The target is a bacterial cupin domain-containing protein.

Target sequence: MEMETMKKILATALPLALMGVEPASAEGVAVSPNGSRAHAIGPAQNFTGHVLVEPLFAVHQNKRSIGGHVTFSPGARSAWHVHSTGQVLIVTDGVGWIQEDGGAKREIRAGDVVWTAAGVKHWHGATATTSMRHISITFPDDPAVPGGWMEHVIDEQYLN

Starting minibinder sequence: SKRRKFAKEILEELKEFVKSFYRSSDFQYLPLEEFKEFFKDRGVDYRDILSDEVLEKLAEAFRESGKEFEELMEEILEALDEE

All structures and binding outcomes here are computed, and none has been checked by measurement.

## Variant 1: E64K

Introducing E64K is predicted to leave binding intact. Neither glutamate nor lysine at this position in binder helix 3 holds a steady target contact, which probably explains why reversing the charge matters little, although binder Phe27 loses its packing against target Ile66. A change carries forward only when it improves predicted binding, so the starting design remains the parent sequence.

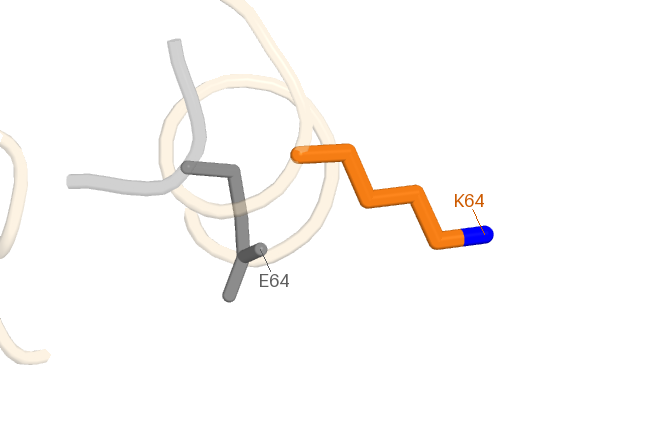
E64K, with no target residue near enough to draw; close-ups show the old side chain in gray, the new one in orange and target residues in blue. Each close-up shows one of several predicted models, with close polar atoms joined by dashes; the text follows the consensus of the predictions, so the two can differ.

## Variant 2: L80I

L80I against the parent sequence is a tie in predicted binding. Leu80, in binder helix 4, rests against target Leu10. Isoleucine is similarly hydrophobic, but the variant cannot be placed reliably, so whether the contact survives is unknown.

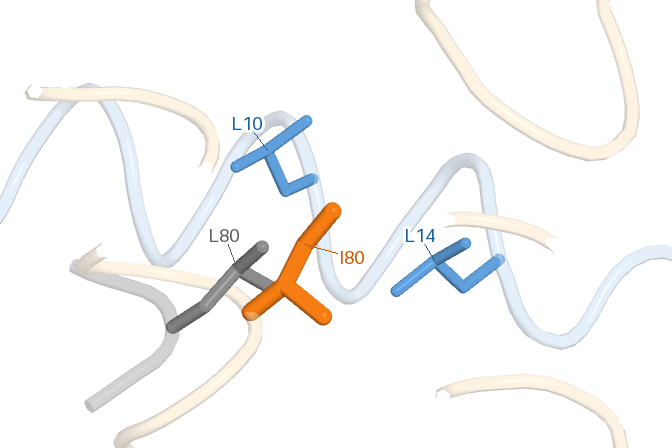
L80I beside target Leu10 and Leu14.

## Variant 3: S24N

With S24N, predicted binding stays put. Ser24, at the end of binder helix 1, lies against target Asp141 and hydrogen-bonds through its backbone to target His83 and Thr138. Asparagine gives up the Thr138 bond and adds bonds to target Thr85 and the backbone of Ser84 and Phe139, while binder Leu72 meets target Met1. The new bonds may only repay the cost of stripping water from the amide.

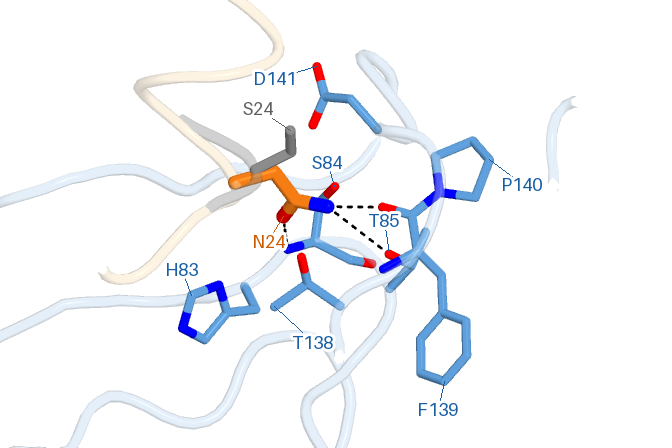
S24N among target His83, Ser84, Thr85, Thr138, Phe139 and Asp141.

## Variant 4: E82W

Introducing E82W is expected to leave binding much as it is. In binder helix 4, a salt bridge to target Lys7 gives way to tryptophan packing on the same lysine, plausibly an even trade. Binder Phe27 also loses contact with target Gly67.

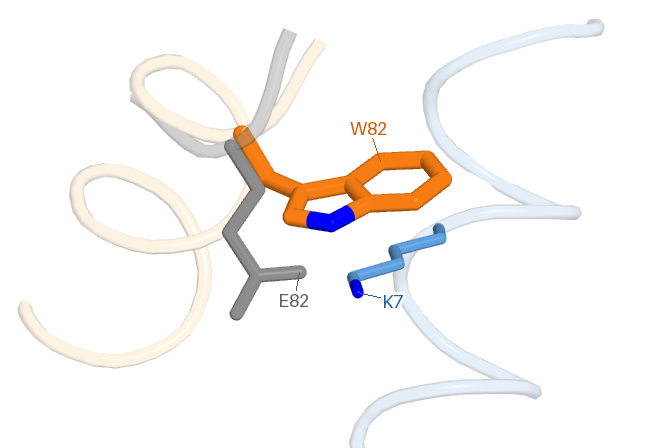
E82W beside target Lys7, with the old binder overlaid on the new pose.

## Variant 5: E78V

E78V and the parent sequence come out level in modelled binding. Glu78, in binder helix 4, only grazes target Met3, so there seems little to lose. The valine variant's pose is too uncertain to interpret.

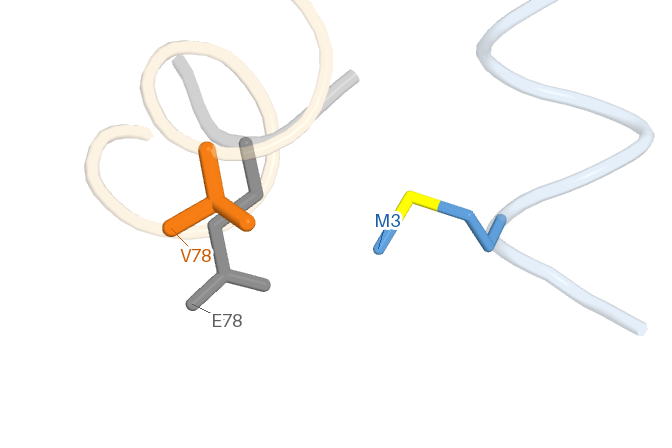
E78V near target Met3, with the variant overlaid on the earlier design's pose.

## Variant 6: L50V

Computed binding holds steady with L50V. Binder loop residue Leu50 brushes target Leu10 and Ala13, and the shorter valine keeps no steady contact, suggesting that this hydrophobic touch contributes little.

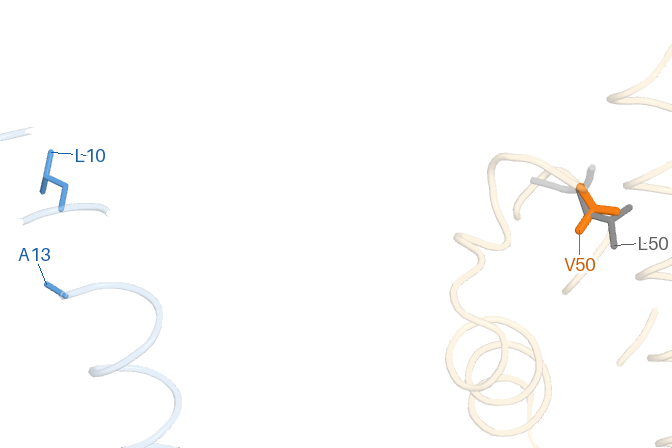
L50V near target Leu10 and Ala13.

## Variant 7: D48E

Introducing D48E leaves predicted binding about the same. Binder loop residue Asp48 skims target Ala13, Leu14 and Leu16, whereas glutamate finds no lasting partner. These nonpolar side chains offer neither acid a complementary charge.

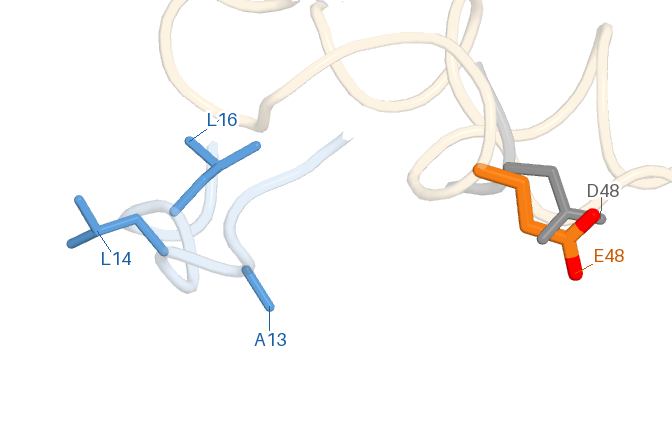
D48E near target Ala13, Leu14 and Leu16.

## Variant 8: D26N

D26N versus the parent sequence is a predicted draw. Asp26, in the loop after binder helix 1, hydrogen-bonds to target His81, His83, Gln87, His124 and Ser136. The neutral asparagine loses the His124 and Ser136 bonds but still lies against Ser136. Elsewhere, binder Gln28 gains a hydrogen bond to target Asn46, and binder Ile76 leaves target Met6. This histidine-rich pocket may need a compact polar group more than a charge, or the new bond may offset the losses.

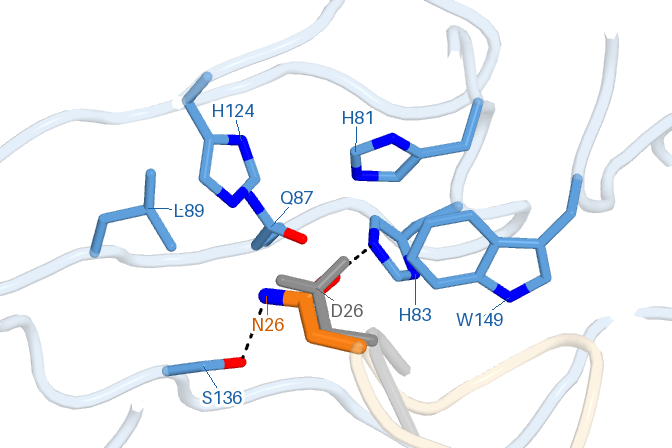
D26N among target His81, His83, Gln87, His124 and Ser136.

## Variant 9: R3P

With R3P, modelled binding hardly moves. Binder Arg3 leans on target Leu14, and proline keeps no stable contact. Proline usually disrupts helices, but is probably tolerated here in the first turn of helix 1.

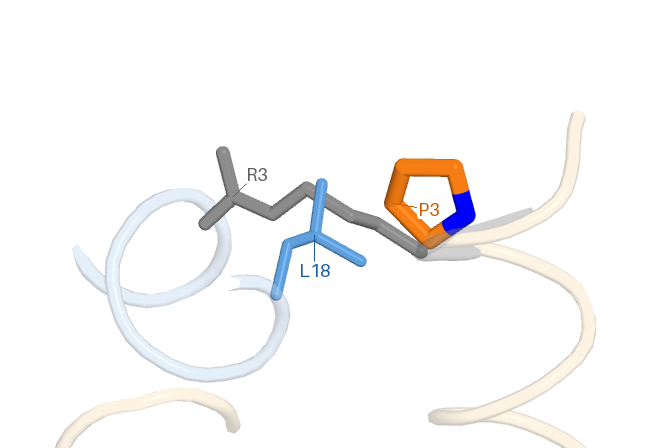
R3P near target Leu18, with the old binder overlaid on the new pose.

## Variant 10: E34S

Introducing E34S is predicted to preserve binding. Glu34, in binder helix 2, sits against target Ala58 and His60 and hydrogen-bonds to the histidine's side chain and backbone. Serine is shorter and uncharged, but without a dependable pose the contacts cannot explain the tie.

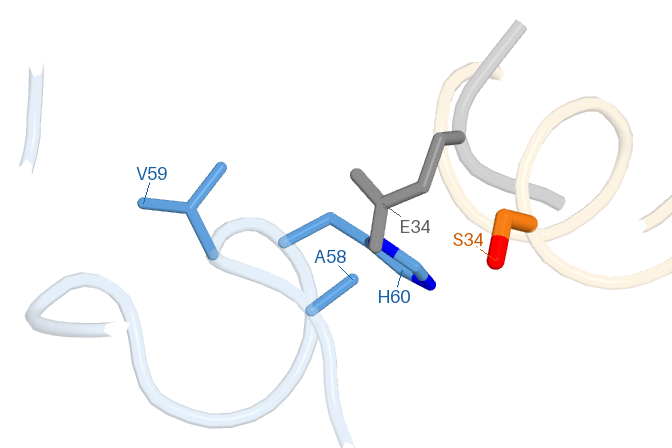
E34S beside target Ala58, Val59 and His60.

## Variant 11: S24A

Between S24A and the parent sequence, the predicted advantage goes to the variant. Binder Ala24 retains serine's backbone hydrogen bonds to target His83 and Thr138 and its packing against Asp141, so the hydroxyl appears dispensable. The gains are nearby: binder Arg23 bonds to the backbone of target Asp142, binder Asp26 packs against target His83, and binder Gln28 bonds to target Asn46.

Alanine is small, favors helices and is cheaper to bury than serine or asparagine, so it may seat this segment better. That would also fit asparagine's extra bonds bringing no benefit. S24A joins the parent sequence.

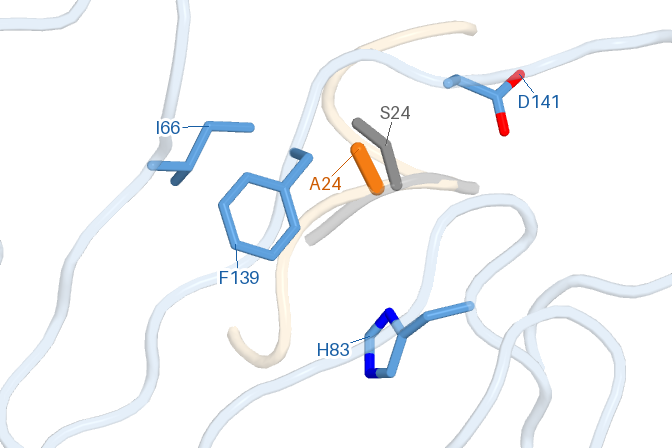
S24A among target Ile66, His83, Phe139 and Asp141.

## Variant 12: R3T

With R3T, predicted binding goes down. Binder Arg3 now only skims target Leu14 and Pro15, and threonine has no steady contact. Farther along binder helix 1, Phe17 and Phe21 lose their packing against target Val59, and binder Tyr22 loses its hydrogen bond to target Gln45. Since proline is tolerated in the earlier background, a shift of the helix is a likelier cause than the missing arginine itself. Arg3 stays.

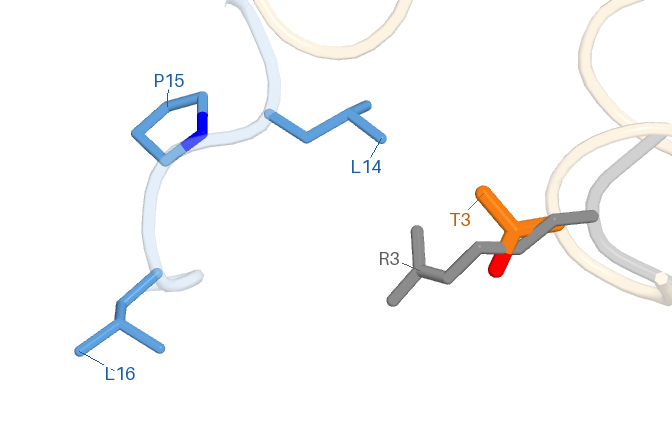
R3T near target Leu14, Pro15 and Leu16.

## Variant 13: S65G

Introducing S65G is predicted to raise binding by a large margin. In the loop between binder helices 3 and 4, serine and glycine alike make only glancing contact with target Gln45. Binder Tyr29 gains packing against target Val53, while binder Asp26 and Gln28 lose hydrogen bonds to target Gln87 and Asn46, respectively.

These contacts do not account for so large a gain. Glycine can adopt backbone angles that strain other residues and may relax the turn. S65G is carried forward with S24A.

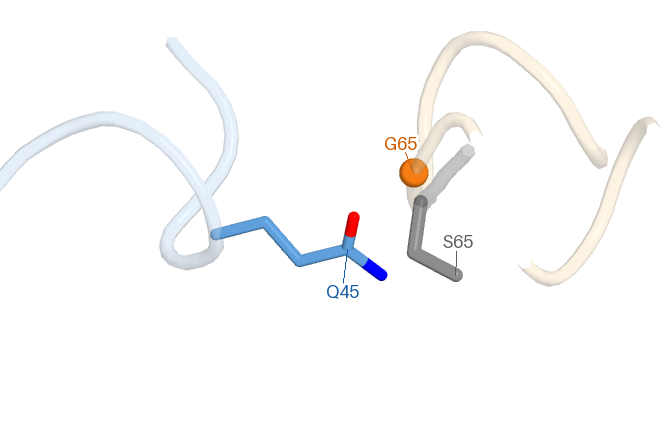
S65G beside target Gln45.

## Variant 14: R4K

R4K ties with the parent sequence in computed binding. Arg4, in binder helix 1, just reaches target Leu10. Lysine keeps the positive charge and loses only that marginal contact, apparently at little cost.

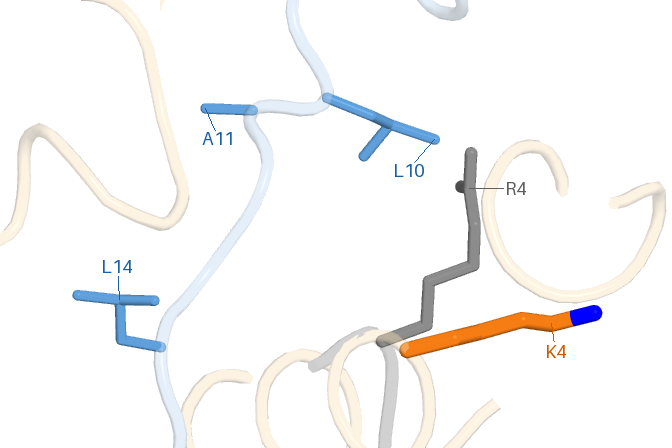
R4K near target Leu10, Ala11 and Leu14.

## Variant 15: E34D

Modelled binding falls with E34D. Both acids in binder helix 2 pack against target Ala58 and Val59 and hydrogen-bond to the Val59 and His60 backbone and the His60 side chain. The losses lie elsewhere: binder Gln28 leaves target Asn46 and Trp149, and binder Tyr29 leaves target Val53.

Holding the same bonds with a shorter side chain may pull the neighboring loop out of place. Serine, tolerated in an earlier background, might not impose that pull, though its pose is uncertain. Glu34 stays.

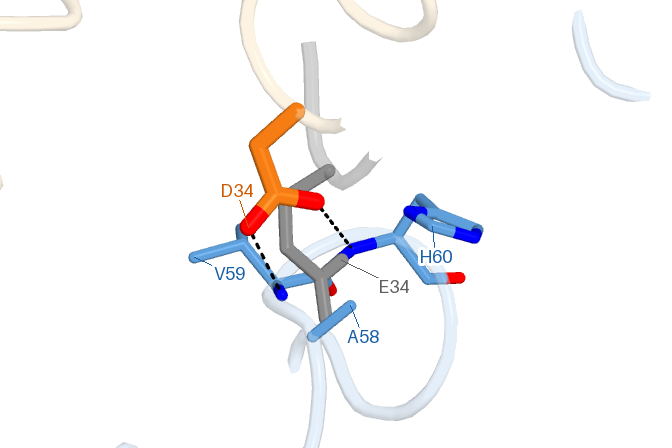
E34D beside target Ala58, Val59 and His60.

## Variant 16: F6Y

Introducing F6Y is expected to leave binding intact. Neither aromatic ring at this position in binder helix 1 engages the target steadily, so the added hydroxyl has no evident partner there.

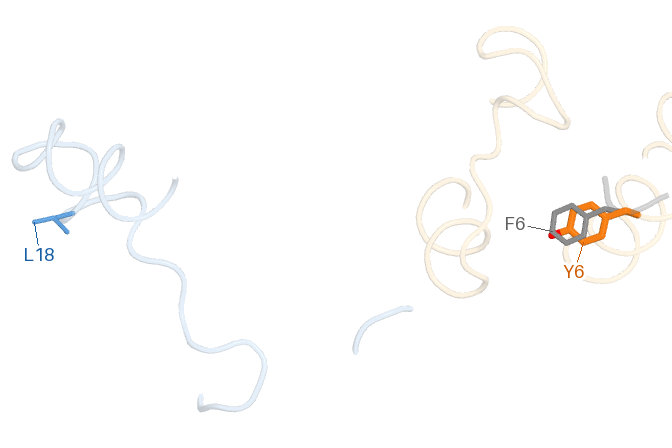
F6Y near target Leu18.

## Variant 17: G66Y

G66Y against the parent sequence gives the variant the advantage in predicted binding. At the start of binder helix 4, glycine and tyrosine both hydrogen-bond through the backbone to target Gln45, and binder Lys67 now adds its own backbone bond to that glutamine. Binder Asp26 loses its bond to target Ser136. The ring has no steady target contact, so it may help by positioning the end of the helix toward the glutamine's amide. G66Y is kept.

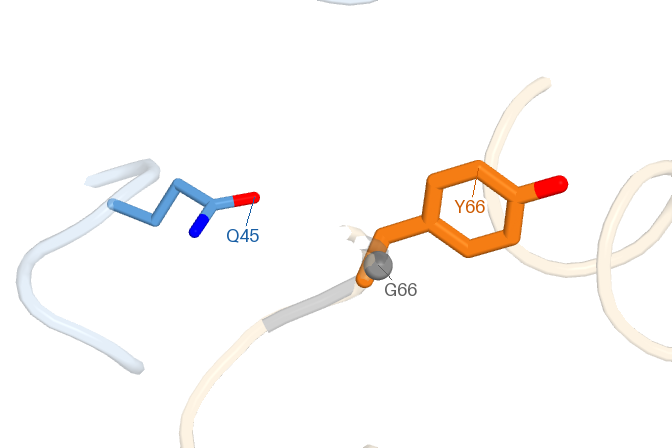
G66Y beside target Gln45.

## The resulting design

The best design combines S24A, S65G and G66Y. It is predicted to bind far better than the starting design, and its interface is modelled with confidence.

Final sequence: SKRRKFAKEILEELKEFVKSFYRASDFQYLPLEEFKEFFKDRGVDYRDILSDEVLEKLAEAFREGYKEFEELMEEILEALDEE

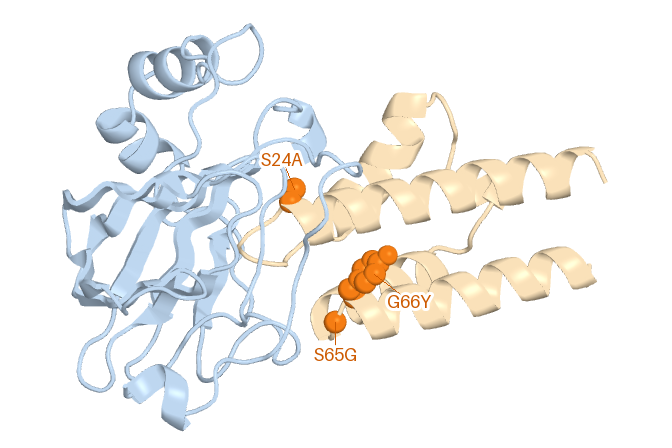
The final complex, with the target in pale blue, the binder in pale orange and the changes S24A, S65G and G66Y as orange spheres.

## What the predictions favor

The predictions favor an interface centered on the end of binder helix 1 and the following loop. Binder Arg23 supplies a positive charge for target Asp141, and a small nonpolar Ala24 bonds through its backbone to target His83 and Thr138. Binder position 26 fits a compact polar group, aspartate or asparagine, among the target's histidines.

Aromatic side chains cover the nonpolar surface: binder Phe17 and Phe21 on target Val59, binder Tyr22 on target Trp149, and binder Phe27 and Tyr29 on target Val53 and Pro55. These residues and Arg23 are never varied, so their importance is inferred from contacts alone.

In binder helix 2, glutamate is favored over aspartate at position 34, facing target Val59 and His60, and binder Asp41 pairs with target Lys63. At the turn into binder helix 4, the favored residues are Gly65 and Tyr66, with binder positions 66 to 68 hydrogen-bonding to target Gln45.

The changes to avoid are R3T and E34D, both predicted to weaken binding and disturb packing elsewhere. Extra hydrogen bonds from binder position 24 bring no predicted gain, and neither do changes facing the target's N-terminal stretch, which is absent from the final interface.